# Fitting a minibinder to an acetyltransferase

The surface covered by this binder lay across helices, strands and loops of an acetyltransferase, where large aromatic side chains sat among charged and polar ones. The binder was an 84-residue helical miniprotein. Nothing here was measured at the bench: all structures and outcomes came from a model that predicts structure.

Target sequence: MITRRATVADARPIAAVQLRAWWRNYQDIVDTQHFLEWDEESRAAQWVDTLVTGLSETFVAEVAGSVCGFATVGPSREQDAAGDEGELWALYVDPPAQGAGVGTRLMAEAEQALRAAGHRAGVLRTLRDNGLARTFYERHGWSFVDGSAELHHWDTAHVLYRREL

Starting binder: SNYEDAPNGKETYEKLEELDKEMRAFYKKIEKGEKTFQEIKEFEGKALPKLMDLRAKAAGVEGLKKPLEKATHTYYMIARRVLD

Modelled complex:
Amino acid sequence: MITRRATVADARPIAAVQLRAWWRNYQDIVDTQHFLEWDEESRAAQWVDTLVTGLSETFVAEVAGSVCGFATVGPSREQDAAGDEGELWALYVDPPAQGAGVGTRLMAEAEQALRAAGHRAGVLRTLRDNGLARTFYERHGWSFVDGSAELHHWDTAHVLYRREL
Amino acid sequence: SNYEDAPNGKETYEKLEELDKEMRAFYKKIEKGEKTFQEIKEFEGKALPKLMDLRAKAAGVEGLKKPLEKATHTYYMIARRVLD
């Protein structure tokens, strides 16, 4: 397994992994009216924009030349974020590659990138009902922020986690 | 004050404040549930090139760093709704 910085050529593989992970993990949490947004062509176009603008950093994990996971970090997107606070914007592992340490390796890359950018703390949002993701973040030293539940645009709750870096 | 020493610094500062104000007003409507996914995507797509242009103009100008960070953060709050 190799981790590396993403390039624009990774936009479609990244979108495909993201959508497979959404379908595997979120289809029973998210109202079906939102499934129209889960379109690979639209997601790939958004990833092209994200990768070329330089407002965030994305890393991919490869196994046998195939992208099997990714993580994106950037400045915090929280409304009252301090300027020295960073954020894990996304971390997804392709469902067939889950359970093989890919997520742990991507988390290590993300934390290192947040530190290298000068952030002293990191935040992330995850769906409240995604128990597997919450357990994963807690195992990696992220702490649930009490009272942080907010409505996500998929009409379900998401919660905040924070870590000292 | 430091932005006044740069070519077009006052103009760039004013455009950053105007864009931030526009984005914050739009974000308030998102919070009230007054915008559809497609409307948010359309707004985000129009805001990004404006922000990237102003980011290029503010590059290396110390007095524009904070206004740029503010507008960039407001853009992230909106873009999150179409990138997550």

The model could not place the starting binder on the target with confidence. Each design below made one change to the best design so far and was compared with it.

## Along the binder's third helix

The first design changed the binder's Val82 to Gly. Without a reliable pose, the valine had no known partners. The design came out behind in the prediction and remained unplaced. Glycine tends to loosen a helix, which may have contributed.

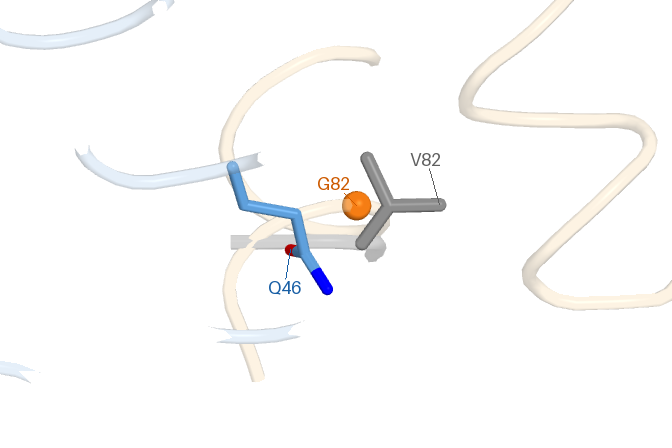
Binder Val82 to Gly near target Gln46, with the old side chain in gray, the new one in orange and target residues in blue. The close-ups each come from a single predicted structure, whose polar contacts are dashed; some don't hold up in repeat predictions, and the text doesn't count them.

Next the binder's Met77, whose contacts were equally uncertain, went to Asn. By the model, this version was less likely to bind, and its pose was still unsettled. Asparagine is shorter, more polar and a poorer helix former than methionine, any of which could have mattered.

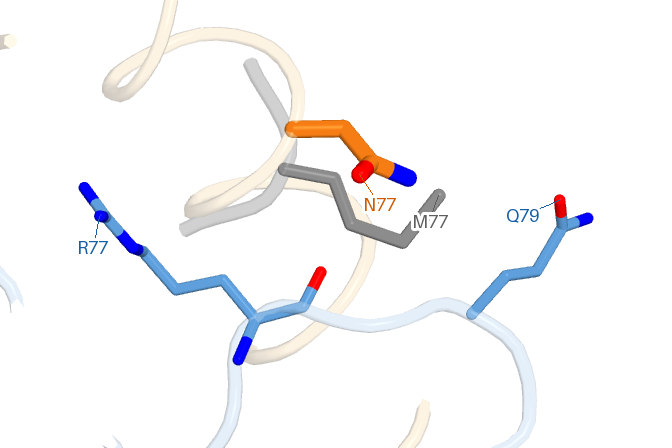
Binder Met77 to Asn, with target Arg77 and Gln79.

Changing the binder's His73 to Asp replaced a ring, again with no assignable partners, by a small acid. The prediction put it behind the start. No dependable pose emerged to show why.

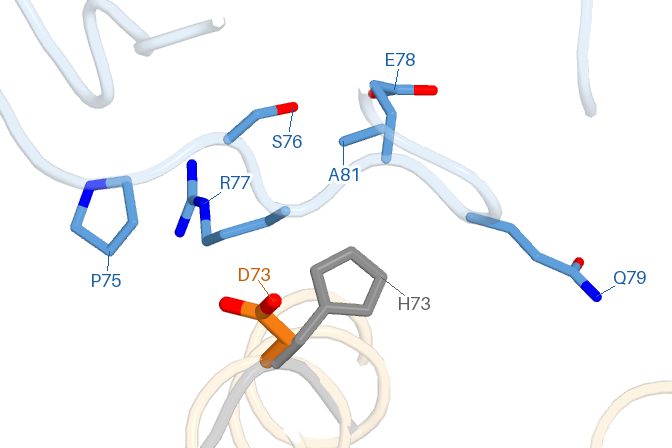
Binder His73 to Asp beside the target stretch from Pro75 to Gln79, and Ala81.

The binder's Arg80, also without established contacts, was changed to Tyr. The modelled interaction got weaker. The change traded a flexible positive side chain for a stiff aromatic one, but the complex stayed too uncertain to say which property counted.

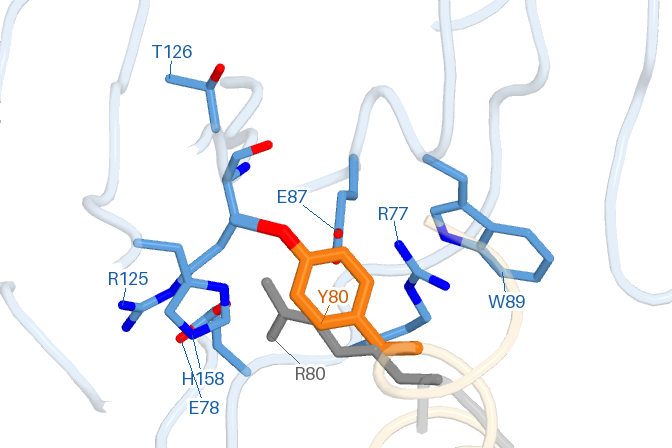
Binder Arg80 to Tyr among target residues including Arg77, Glu78, Trp89 and Arg125.

Another design took the binder's Tyr76, with no known partners at that point, to Pro. It came out behind and was not placed reliably. Proline lacks the backbone NH that a helix uses for hydrogen bonding, so it probably disturbed the third helix.

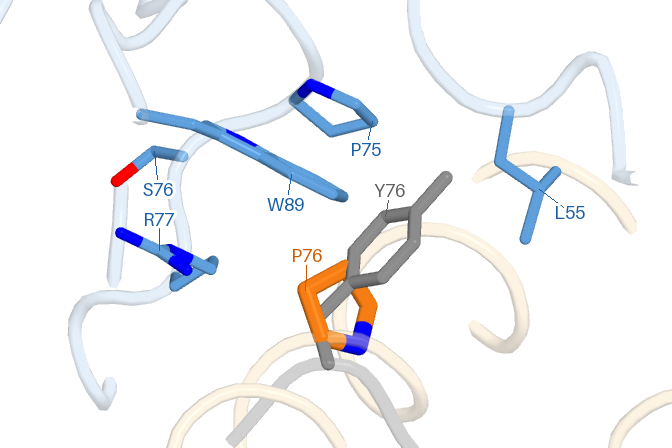
Binder Tyr76 to Pro, with target Leu55, Pro75, Ser76, Arg77 and Trp89.

## Binder positions 37 and 81

In the second helix, the binder's Phe37 was changed to Leu, keeping a hydrophobic side chain but removing the ring. What the ring touched was unknown. The model rated this design less likely to bind and gave no trustworthy pose to explain it, so the starting sequence remained the best design so far.

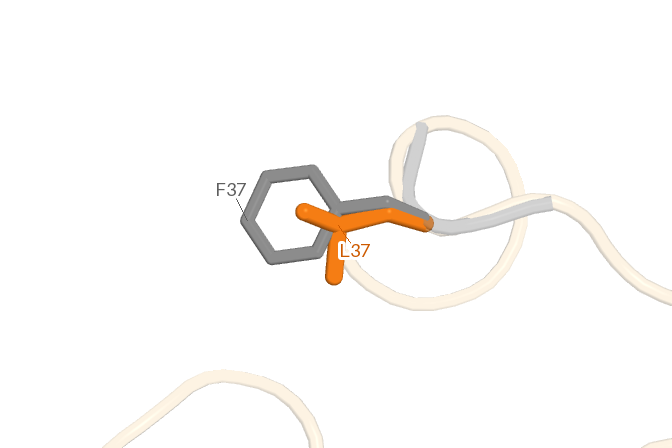
Binder Phe37 to Leu, with the old binder laid onto the new pose and no target residue close enough to draw.

Back in the third helix, the binder's Arg81, which had no defined contacts, went to Glu, reversing its charge. This design came out ahead in the prediction, and the binder now had a confident pose. Glu81 formed hydrogen bonds with the target's loop residue His153, including one involving backbone. A carboxylate is a good hydrogen-bond acceptor, and it plausibly suited that loop better than arginine, a donor. Glu81 was carried forward.

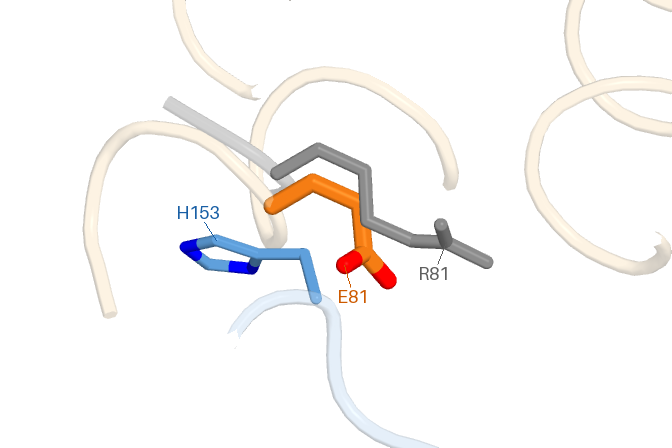
Binder Arg81 to Glu, with target His153.

## Around the target's Trp89 and Arg77

The binder's Leu83 was then changed to Tyr. The leucine had packed against the target's Gln46 and Trp89 and made backbone hydrogen bonds with its Gln18 and Arg43. The modelled interaction weakened, and the pose became uncertain again. A rigid phenol ring was probably too bulky for the space between the target's helix and strand.

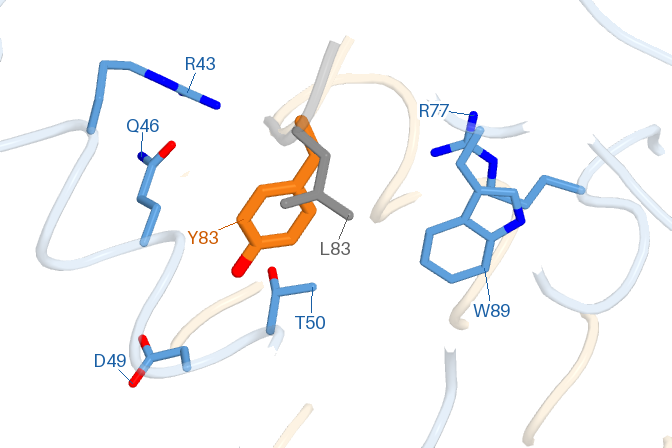
Binder Leu83 to Tyr, with target Arg43, Gln46, Asp49, Thr50, Arg77 and Trp89.

The next change was the binder's Arg80 to Trp. In the posed complex, the arginine lay against the target's Arg77 and formed a salt bridge with its Glu78, though it also sat near the like charge of target Arg125. The design came out far behind in the prediction, with no reliable placement. Tryptophan cannot form that salt bridge, and its bulk may have been hard to accommodate.

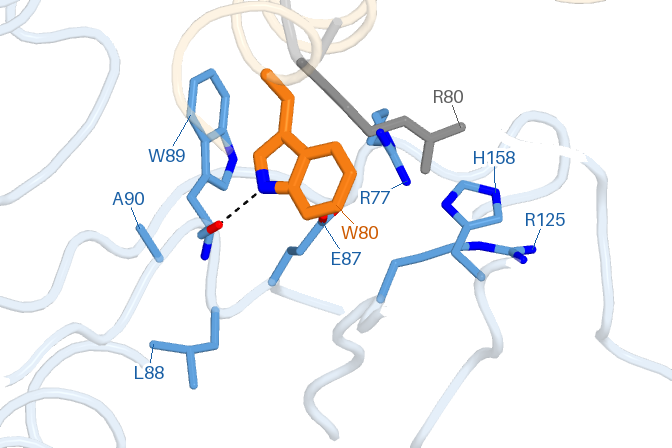
Binder Arg80 to Trp, with target residues including Arg77, Glu87, Trp89 and Arg125.

Changing the same Arg80 to Asp put a negative charge where the arginine had paired with target Glu78, close to target Arg77 and Arg125. By the model, the design was much less likely to bind, and it too lost the pose. An acid might seem suited to two neighboring arginines, but it could not pair with Glu78 and might have repelled it. Since Tyr, Trp and Asp had all fared worse, the likely requirement was arginine's long reach and positive tip.

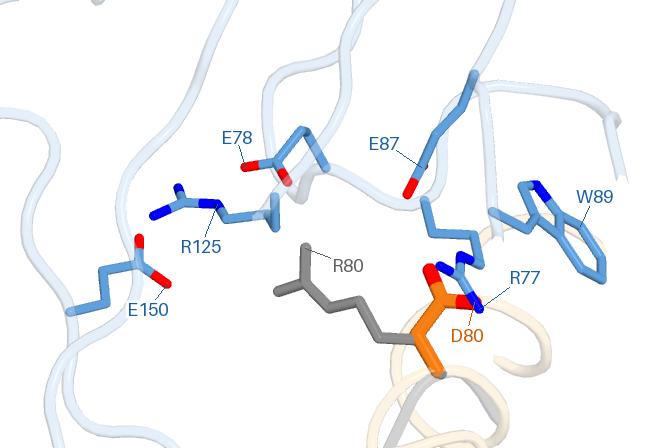
Binder Arg80 to Asp, laid onto the earlier design's pose, with target residues including Arg77, Glu78 and Arg125.

## Binder positions 49, 79 and 83

The binder's Pro49, in the second helix, had no consistent contact with the target and was changed to Glu. The prediction came out about level. Glutamate found no steady partner either, which suggested that this position had little part in the interface. Pro49 stayed.

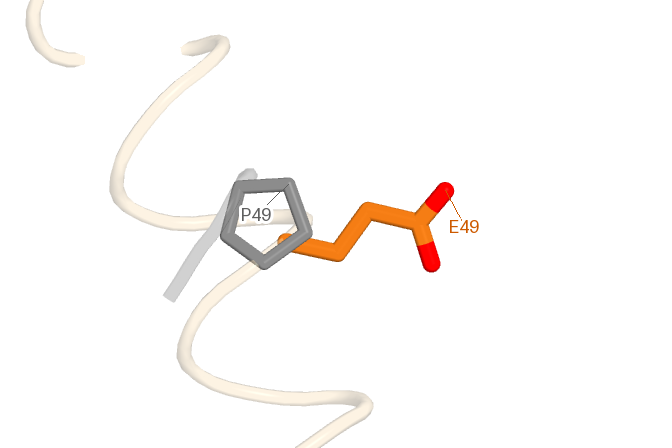
Binder Pro49 to Glu, with no target residue near enough to be shown.

The binder's Ala79, in the third helix, likewise had no consistent contact and was changed to Leu. The modelled interaction got much stronger. The leucine packed against the target's Trp89, apparently reaching a surface that alanine's methyl group could not. Covering an indole ring with an aliphatic side chain buries nonpolar area, and leucine also sits well in a helix. This became the best design so far, carrying both Leu79 and Glu81.

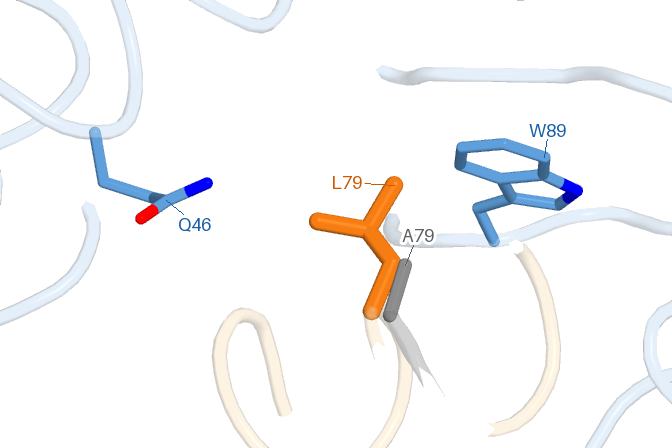
Binder Ala79 to Leu, with target Gln46 and Trp89.

One helical turn along, the binder's Leu83 went to Val. Leucine had supplied packing on target Gln46 and Trp89, plus backbone hydrogen bonds with Gln18 and Arg43. The prediction placed this design far behind. Valine rested against the target's Arg43 and Gln46, but the Trp89 contact and both hydrogen bonds were gone, as was a bond from the binder's Tyr76 to the backbone of target Leu55. Shorter and branched close to the backbone, valine probably failed to reach Trp89 and shifted how the helix sat.

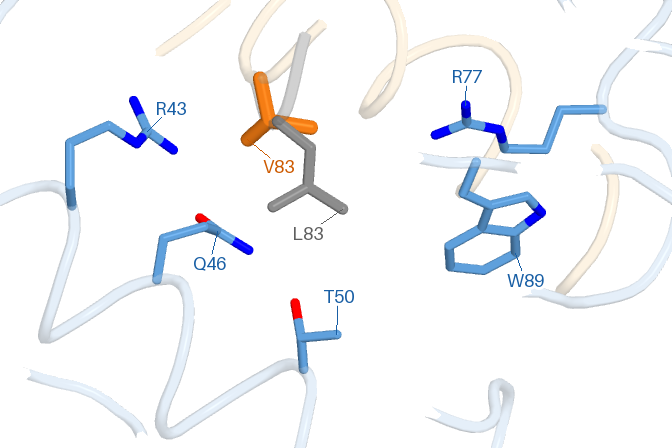
Binder Leu83 to Val, with target Arg43, Gln46, Thr50, Arg77 and Trp89.

Changing Leu83 to Gln put a polar side chain into that same site by target Gln46 and Trp89. By the model, it was about as likely to bind as before. Glutamine kept the Trp89 packing and the backbone bond with Arg43, lost the Gln18 and Gln46 contacts, and added hydrogen bonds to the target's Thr50 and Arg77.

Elsewhere, binder Phe37 gained contact with target Trp38 and binder Asp84 gained a backbone hydrogen bond with His153, while binder Val82 lost its packing on Gln46. Taken with Tyr and Val, this suggested that position 83 needed suitable length and flexibility more than strict hydrophobicity. Leu83 was retained.

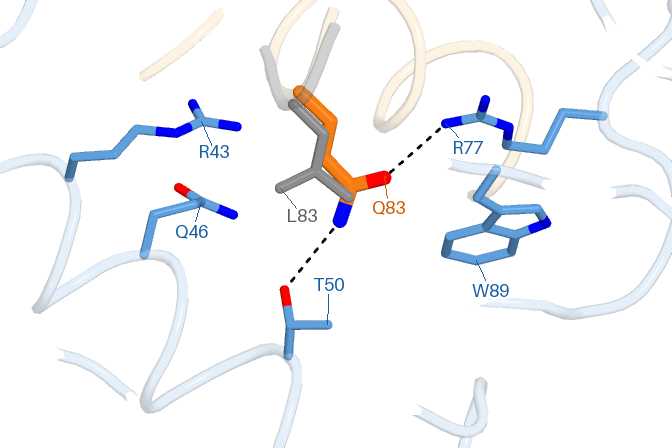
Binder Leu83 to Gln, with target Arg43, Gln46, Thr50, Arg77 and Trp89.

## The binder's second helix

The binder's Phe37, which packed against the target's Glu37, was changed to Lys. The design came out behind in the prediction. Lysine only grazed the target's Glu37, His153 and Trp154, and the binder's Glu81 lost its backbone hydrogen bond with His153. Despite the opposite charge nearby, no salt bridge appeared. As leucine had also fallen behind here, the broad aromatic face was probably the useful feature.

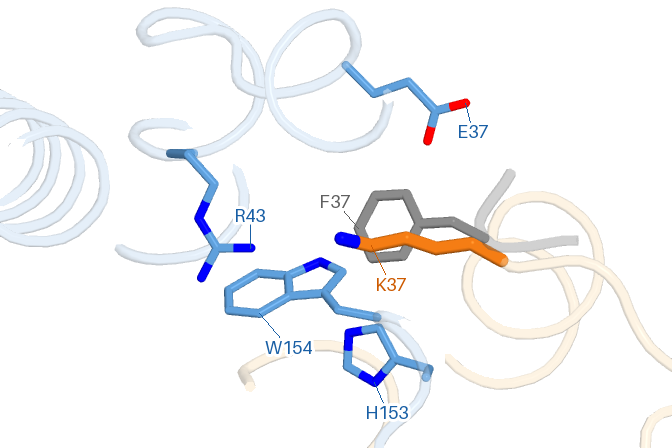
Binder Phe37 to Lys, with target Glu37, Arg43, His153 and Trp154.

The binder's Arg55, which lay against the target's Leu55, went to Asn. The modelled interaction got weaker, and asparagine made no lasting contact with the target. The hydrocarbon stem of arginine can pack against a leucine, and asparagine was probably too short to do the same.

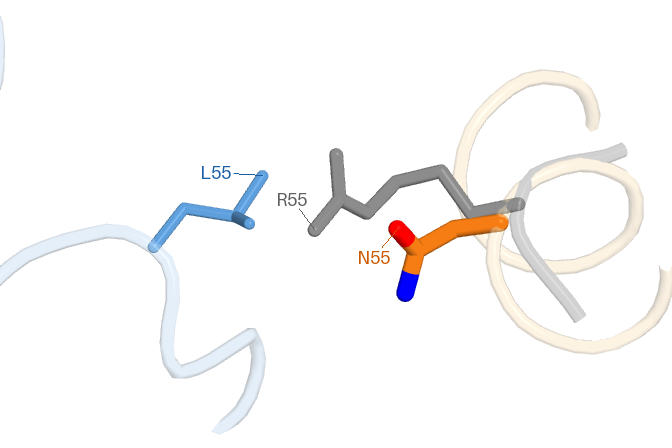
Binder Arg55 to Asn, with target Leu55.

## From the target's Leu55 to its Glu78

The binder's Tyr76 was changed to Arg. The tyrosine had hydrogen-bonded to the backbone of target Leu55 and packed against the target's Leu55, Pro75, Arg77 and Trp89. The model judged the new design more likely to bind, making it the best design so far.

Arginine kept all of those contacts, its stem presumably doing the packing and its tip donating the hydrogen bond. Elsewhere, binder Phe37 and Lys41 gained contact with target Trp38, and binder Thr72 with target Leu55. The local contacts alone did not explain the gain, though a more flexible side chain may have let both helices settle closer.

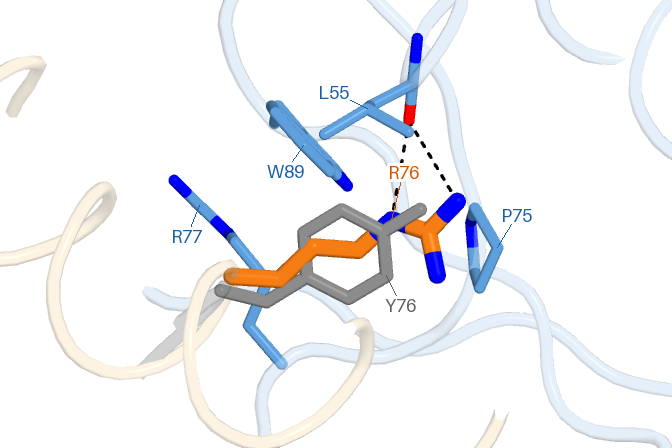
Binder Tyr76 to Arg, with target Leu55, Pro75, Arg77 and Trp89.

Binder Arg80 to Trp was tried again, now alongside Arg76, Leu79 and Glu81. The arginine still lay against target Arg77 and paired with Glu78, with Arg125 nearby. The design came out far behind in the prediction, and the model could no longer place it confidently. The improvements elsewhere apparently could not make up for losing this arginine.

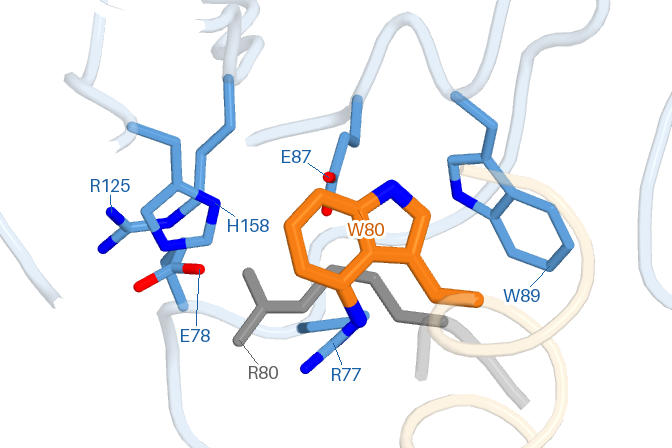
Binder Arg80 to Trp in the later background, with target residues including Arg77, Glu78, Trp89 and Arg125.

## The interface as a whole

The best design overall combined Arg81 to Glu, Ala79 to Leu and Tyr76 to Arg, all in the third helix. It had a confident predicted interface and came out far ahead of the start.

Final binder: SNYEDAPNGKETYEKLEELDKEMRAFYKKIEKGEKTFQEIKEFEGKALPKLMDLRAKAAGVEGLKKPLEKATHTYRMILREVLD

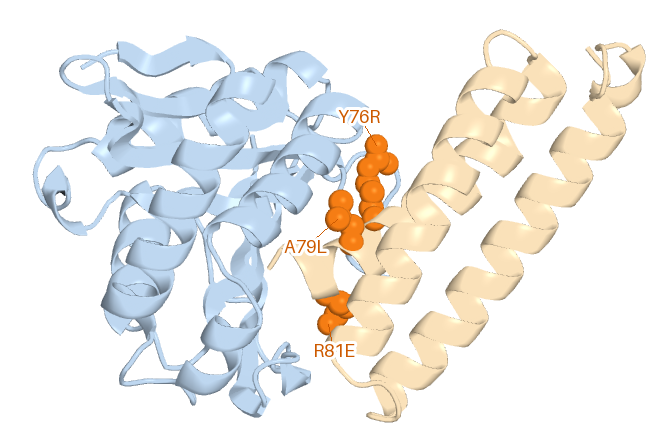
The final complex, with the target in pale blue, the binder in pale orange and the side chains that differ from the start as orange spheres.

The predictions favored a binder whose third helix carried most of the interface, gathered around the target's Trp89 and Arg77. They favored leucine at binder position 79 to cover Trp89, and a medium-length, flexible side chain at 83 to reach the same ring, with Leu and Gln about equal. Position 76 did best with arginine, which packed along the target while bonding to the backbone of its Leu55. The preferred charges were arginine at 80, paired with target Glu78, and glutamate at 81, bonded to target His153.

On the second helix, the model favored an aromatic ring at binder position 37, against target Glu37 and Trp38. It also preferred Arg to Asn at 55, although that residue was not among the final design's steady contacts. Position 49 accepted either Pro or Glu.

The main things to avoid, by these predictions, were an aromatic or acidic replacement for Arg80 and either the shorter Val or the bulkier Tyr at 83. Gly at 82, Asn at 77, Asp at 73 and Pro at 76 were also disfavored, though they were tried only before the binder had a reliable pose.